The binder covers a patch of a DUF3052 domain-containing protein from the Terrabacteria group: one face of a helix, the largely hydrophobic strand beside it, and the C-terminal tail. The binder is a nanobody, numbered sequentially along its chain.

Target: MDASVIKKLQFKSGTKAAVLNAPPGYVDESIPVSESLTGAAGQSLDFVQVFVRNAGDLARVIPEVQKALKHDGLLWISYPKGSSKVKTDLNRDILWKEMEQYHLLGVSLVSIDETWSAMRFRPADKVGSSP

Starting nanobody: ELQLVESGGGLVQAGGSLTVSCAASGRTSSIYATGWSRQAPGKERELVAGISRSGTTYYADTVKGRFTISRDNAKNTLYLQMNSLKPEDTAMYYCAAIAFIGDDSLSYYWGQGTQVTVSG

Predicted starting complex, target first:
Amino acid sequence: MDASVIKKLQFKSGTKAAVLNAPPGYVDESIPVSESLTGAAGQSLDFVQVFVRNAGDLARVIPEVQKALKHDGLLWISYPKGSSKVKTDLNRDILWKEMEQYHLLGVSLVSIDETWSAMRFRPADKVGSSP
Amino acid sequence: ELQLVESGGGLVQAGGSLTVSCAASGRTSSIYATGWSRQAPGKERELVAGISRSGTTYYADTVKGRFTISRDNAKNTLYLQMNSLKPEDTAMYYCAAIAFIGDDSLSYYWGQGTQVTVSG
């Protein structure tokens, strides 16, 4: 995760963070993040980024993320771009719709690299509030 | 460009009812969710009610059972029916939308607001 990505994702130094299922080289030793949710009980995390390839991955991981992430903590779901060669049943519209069942609404979309996009989700009750 | 224009605000007595409307124009097919937020003097802007493209509705706890959000897709108009109004409902009411900017961004769009004042 380079400096431009850190800024796009609103990642701050000192944040309690997890990055899950990341592609090789995305997380390196200079970035103080966990690569699992182990030990994050009680909604203690400020930031979670999850790389998913399909809707099934999403259904498996989001309930566990909701147990680990603070209410209205930073949540980014990374999924393959339509222009990538990664086989997927996800796109921007499908992801946005699938997250509604968790009462999470998409509010921001950024490019990570040539392969991955990331969408930020917030609890529905927080959408439209002041920053 | 997506534009949102609110109307229907005004002065109403406590216990009364009021409907506010929001007309959307421009790229309305890019809207993924729309709703109402409000801001009272000295307070932060807060969500009042929302409705997604799929028709799922969302309400703040403080307005559940009193306010109803609805939309008319043929007219690109969003409504908020406010019943049993209380002085604490006094605020500037803003129509909002979550929509794509081009292919790569989601963004919030806001109207200019319509004032609702509940006296008594």

The target's helix presents Arg92, Asp93, Trp96 and Glu100, and its strand runs from Leu105 to Val110. All structures and outcomes here are computed, with nothing measured at the bench. Each design is built on and compared with the template, the best design so far.

## Design 1: S54K, D103Q

S54K with D103Q makes the modelled interaction much weaker. In the template, CDR2 Ser54 hydrogen-bonds to target Glu100, while CDR3 Asp103 grazes target Arg92 and Leu109. Lysine might seem a good partner for glutamate, but no reliable pose emerges to explain the loss.

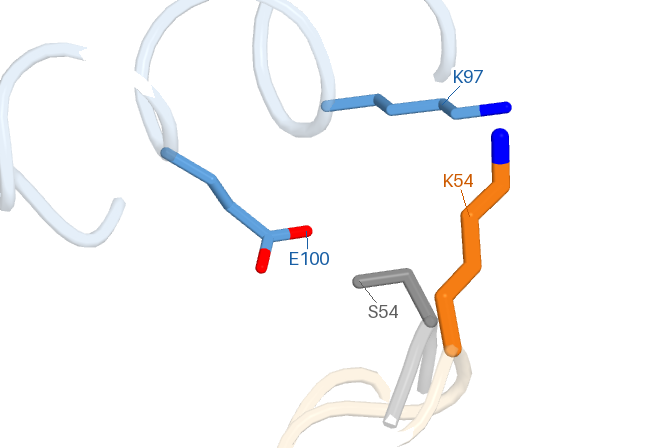
S54K overlaid on the template pose, with the old side chain gray, the new one orange, and target Lys97 and Glu100 blue. Throughout, dashed lines are the polar contacts of just the one model drawn; a bond that most other predictions lack is treated as absent in the text.

## Design 2: Y32F, I98H

With Y32F and I98H, the modelled interaction weakens sharply. CDR1 Tyr32 had rested on target Trp96 and hydrogen-bonded to Asp93, while CDR3 Ile98 skimmed the strand. The new pose is uncertain, so either the missing hydroxyl or the more polar histidine could be responsible.

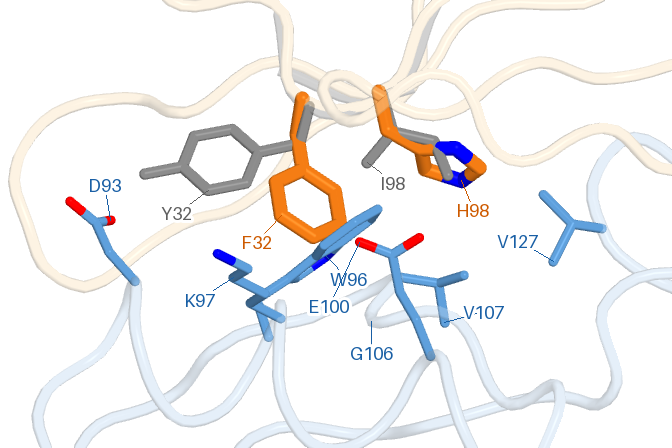
Y32F and I98H on the template pose, with target Asp93, Trp96 and Val107.

## Design 3: I98L, Y108V

I98L and Y108V leave the modelled interaction about the same, and neither is kept. In CDR3, Leu98 gains packing against target Val107, while Val108 loses most of tyrosine's contact with target Val107 and Val127. The changes may offset each other.

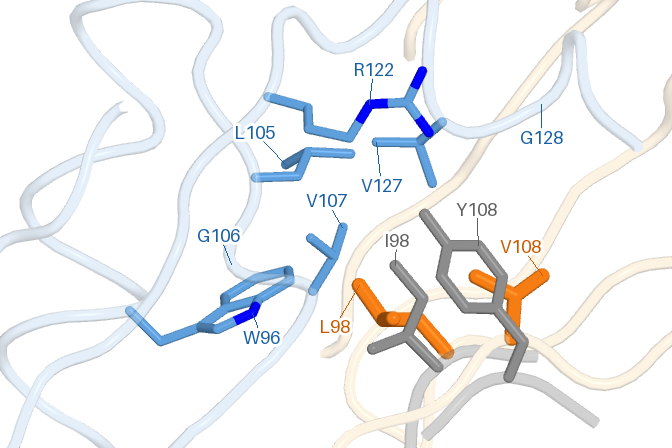
I98L and Y108V with target Val107 and Val127.

## Design 4: D104I, L106I

The modelled interaction gets weaker with D104I and L106I. In CDR3, position 104 stays peripheral, and Ile106 meets target Val107 and Ser108 as leucine did. Binder Tyr58 gains target His103, but binder Phe100 loses target Leu109, perhaps reflecting a less favorable loop shape.

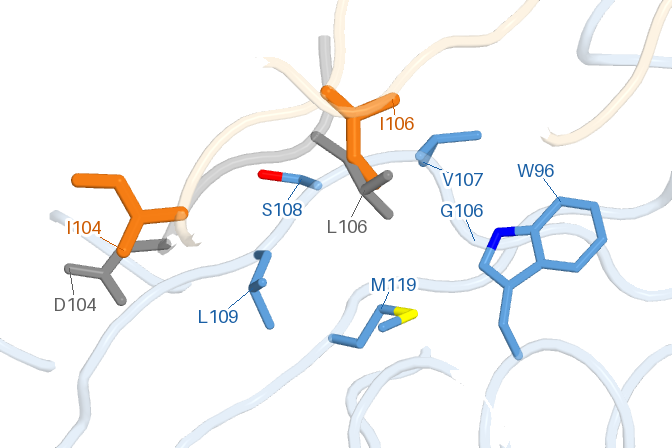
D104I and L106I with target Val107, Ser108 and Leu109.

## Design 5: S52K, L106R

S52K and L106R greatly weaken the modelled interaction, leaving no dependable pose. CDR2 Ser52 had touched target Trp96 and hydrogen-bonded to Glu100, and binder Leu106 had lain against the strand. Long, charged side chains may be hard to accommodate beside these hydrophobic surfaces.

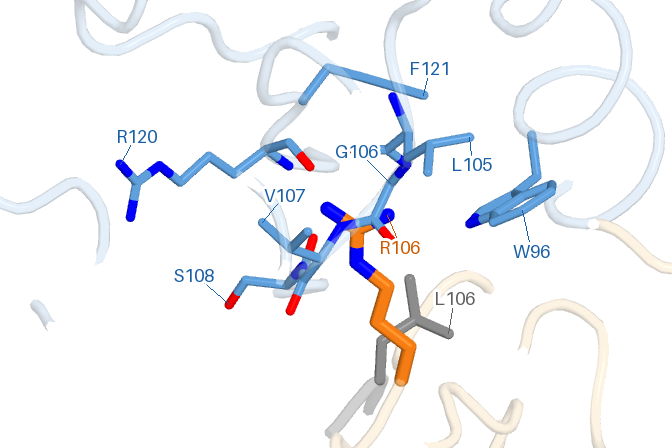
L106R on the template pose, with target Trp96, Val107 and Ser108.

## Design 6: D103V, S105V

D103V plus S105V gives a weaker modelled interaction. Both CDR3 residues had only brushed the target. Val103 now makes a backbone hydrogen bond to target Arg92, and binder Val105 has no lasting contact. These small shifts do not explain the decline.

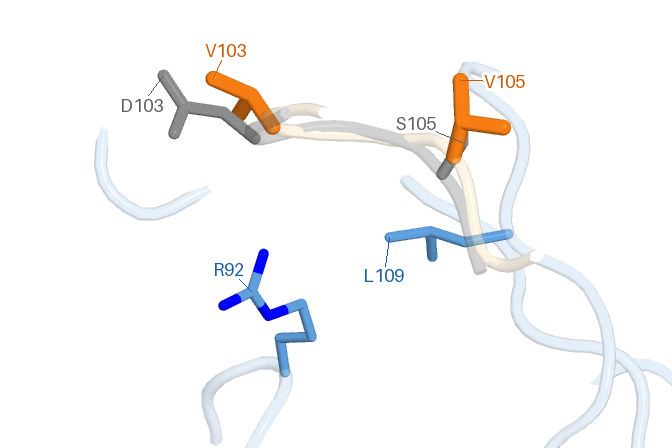
D103V and S105V with target Arg92 and Leu109.

## Design 7: S52R, T56V

After S52R and T56V, the modelled interaction is essentially unchanged, so the template stays. Binder Arg52 trades serine's contacts for packing against target Glu100 and Leu105 and a hydrogen bond to the Leu104 backbone, which may compensate. Binder position 56 remains at the fringe.

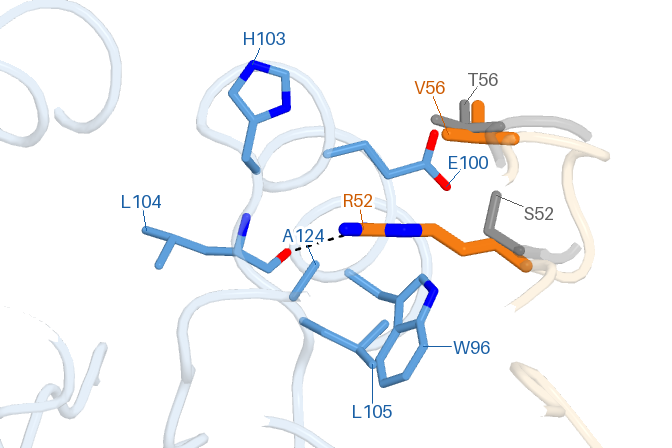
S52R and T56V with target Glu100, Leu104 and Leu105.

## Design 8: S52N, F100Y

A far weaker modelled interaction follows S52N and F100Y. Binder Ser52 had bonded to target Glu100, and CDR3 Phe100 had leaned on target Arg92 and Leu109. Both replacements add bulk at contact sites, but without a trustworthy pose the cause is unclear.

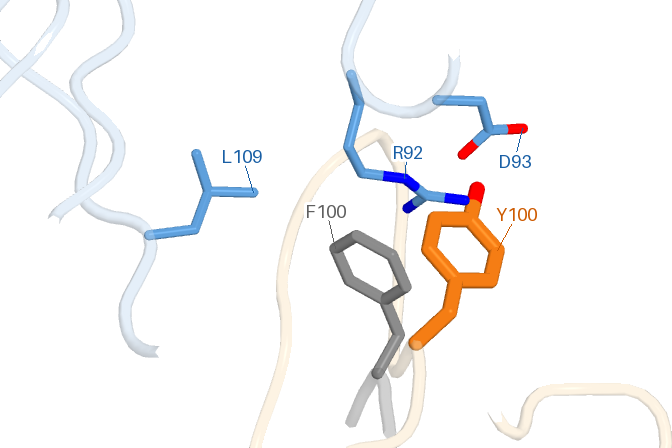
F100Y on the template pose, with target Arg92, Asp93 and Leu109.

## Design 9: Y32V, L106Y

Combining Y32V with L106Y weakens the modelled interaction severely, and the binder's placement becomes uncertain. Valine lacks the ring and hydroxyl that binder Tyr32 offered target Trp96 and Asp93. Tyrosine at binder position 106 may also crowd the strand.

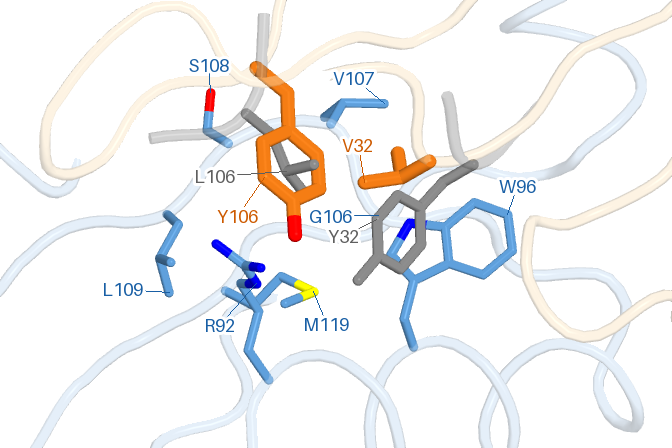
Y32V and L106Y with target Trp96, Val107 and Ser108.

## Design 10: D104W, L106K

The modelled interaction is much weaker with D104W and L106K. Binder Asp104 had hardly reached the strand, whereas Leu106 sat against it. A charge in that hydrophobic spot is a plausible cost, though with no settled pose the bulky tryptophan cannot be excluded.

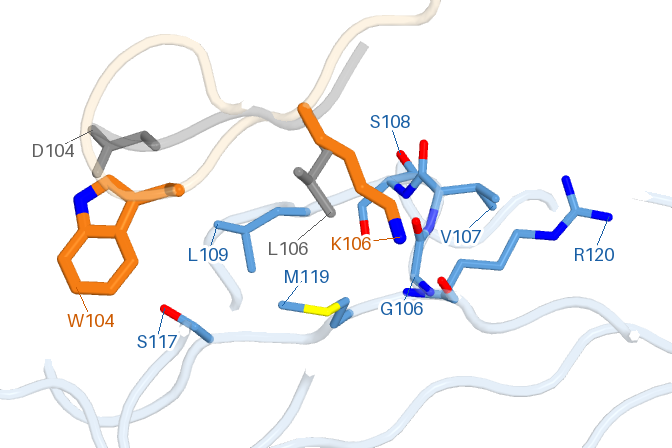
D104W and L106K on the template pose, with target Val107, Leu109 and Met119.

## Design 11: Y32F, I98L

Y32F with I98L leaves the modelled interaction far weaker and the pose unresolved. Since I98L was tolerated in design 3, suspicion falls on Y32F. Phenylalanine keeps the ring but cannot supply tyrosine's hydrogen bond to target Asp93.

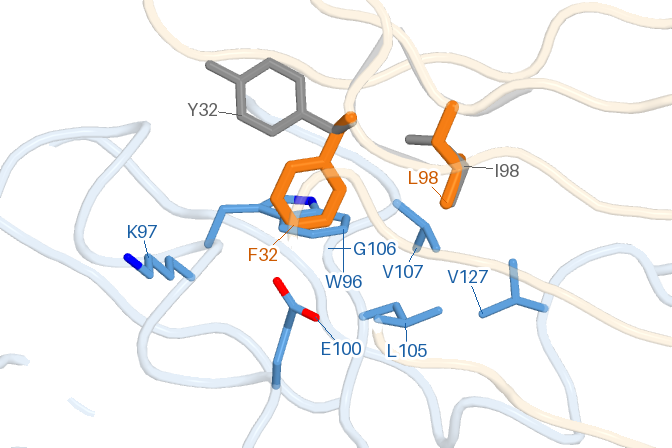
Y32F and I98L on the template pose, with target Trp96 and Val107.

## Design 12: S54N, S105G

S54N and S105G make the modelled interaction stronger, and both enter the template. Binder Asn54 preserves the hydrogen bond to target Glu100. Binder Gly105, like serine, only grazes target Leu109, and binder Phe100 loses its packing there. The contacts do not explain the gain, although glycine might let CDR3 bend more comfortably.

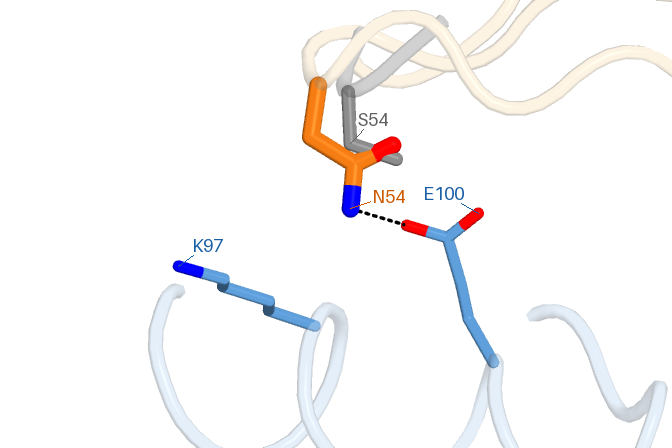
S54N with target Lys97 and Glu100.

## Design 13: T56R, L106I

With T56R and L106I, the modelled interaction becomes much weaker, and no clear pose remains. CDR2 Thr56 had scarcely met target Glu100, while binder Leu106 nestled against target Val107, Ser108, Leu109 and Met119. Taken with design 4, this suggests that isoleucine, which branches nearer the backbone, fits poorly there.

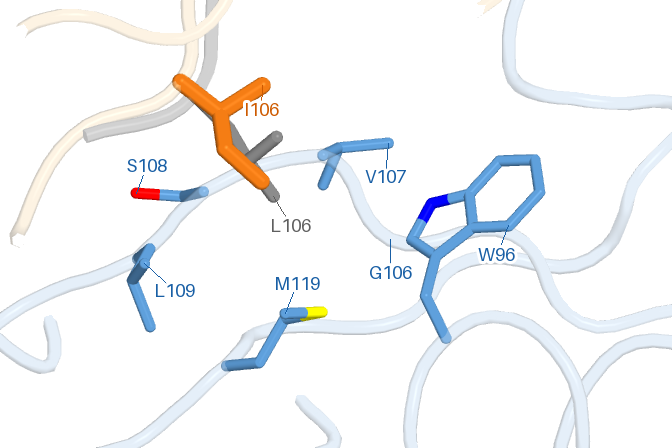
L106I with target Val107, Ser108, Leu109 and Met119.

## Design 14: S52T, N54S

The modelled interaction strengthens with S52T and the reversion N54S, and this design becomes the template. Binder Thr52 keeps serine's contacts and adds packing against target Glu100, plausibly through its extra methyl group. Binder Thr52, Ser54 and Thr56 all now hydrogen-bond to that glutamate, though Tyr58 no longer does. Binder Phe100 also gains packing against target Trp96 and Leu109.

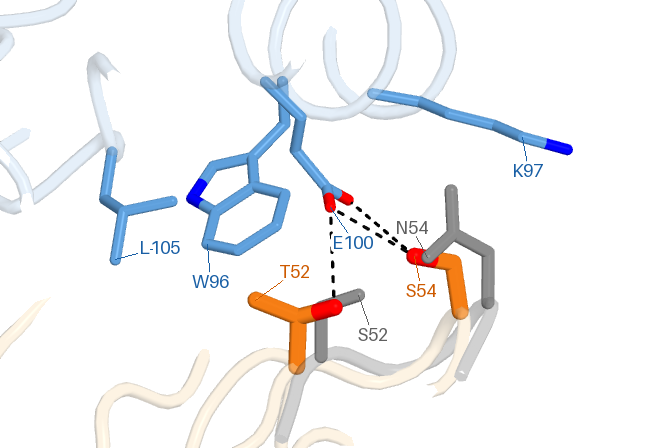
S52T and N54S with target Trp96 and Glu100.

## Design 15: Y58I, S107I

Y58I and S107I weaken the modelled interaction. In CDR2, Ile58 retains tyrosine's contact with target Ala124 but loses Leu105. In CDR3, Ile107 gives up serine's faint touch on target Val107. Binder Thr52 and Leu106 also lose some packing, suggesting a looser fit overall.

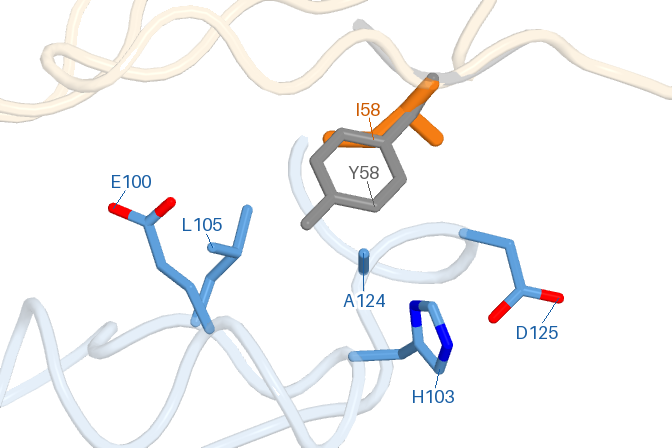
Y58I with target Leu105 and Ala124.

## Design 16: T56R, Y108I

T56R with Y108I yields a stronger modelled interaction, and both are carried forward. Binder Arg56 replaces threonine's hydrogen bond to target Glu100 with packing and a salt bridge. Binder Ile108 stays against target Val107 but gives up tyrosine's contacts with Val127 and Gly128. The charge pairing may drive the gain, though neither edit is tested alone. The result also points to L106I as the likelier problem in design 13.

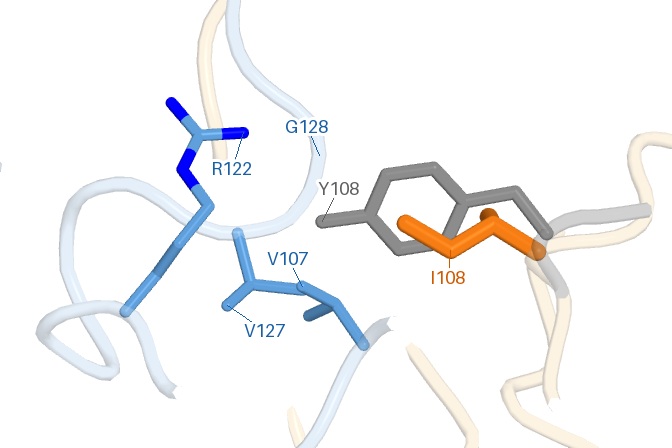
Y108I with target Val107, Val127 and Gly128.

## Design 17: F100Y, L106F

The modelled interaction holds about level with F100Y and L106F, and neither is adopted. Binder Phe106 reaches target Arg92 and Trp96 as well as the strand, while binder Tyr100 loses phenylalanine's contacts with target Trp96 and Met119. One ring may be making up for the other.

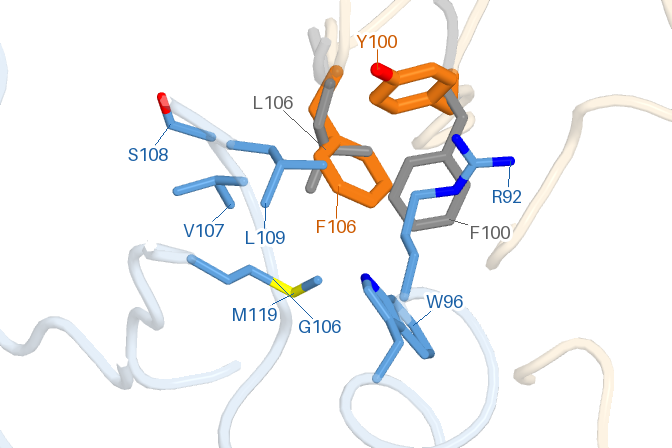
F100Y and L106F with target Arg92, Trp96 and Met119.

## The best design and what the target favors

Design 16 is the best overall. It differs from the start by S52T, T56R, S105G and Y108I, and its modelled interaction is far stronger.

Final nanobody: ELQLVESGGGLVQAGGSLTVSCAASGRTSSIYATGWSRQAPGKERELVAGITRSGRTYYADTVKGRFTISRDNAKNTLYLQMNSLKPEDTAMYYCAAIAFIGDDGLSIYWGQGTQVTVSG

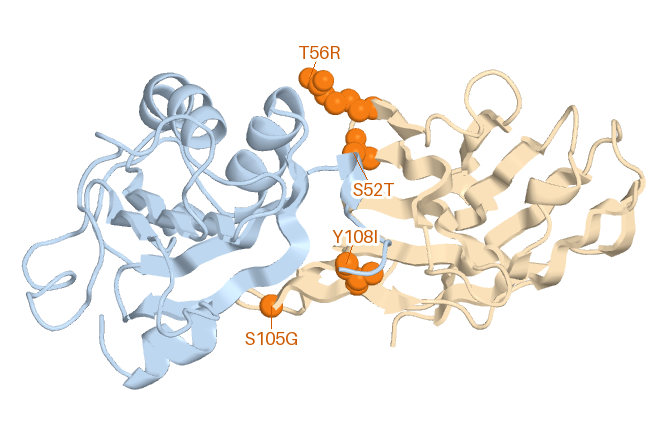
The final complex, with the target pale blue, the binder pale orange, and side chains that differ from the start as orange spheres.

Along the helix, the predictions favor well-placed polar groups. Binder Tyr32 supplies a ring for target Trp96 and a hydroxyl for Asp93. Target Glu100 is best served by small hydrogen-bond donors at binder positions 52 and 54, with arginine at 56.

Along the strand, they favor hydrophobic packing from binder Phe100 and Leu106, with glycine at 105 and isoleucine acceptable at 108. Toward the tail, binder Tyr58 meets target Ala124, while framework Ser37, Leu47 and Trp110 add contacts that no edit probes.

Because the edits come in pairs, the cautions are inferences. The predictions argue against removing the hydroxyl of binder Tyr32, shrinking Tyr58, placing lysine at 54, or putting isoleucine or a positive charge at 106.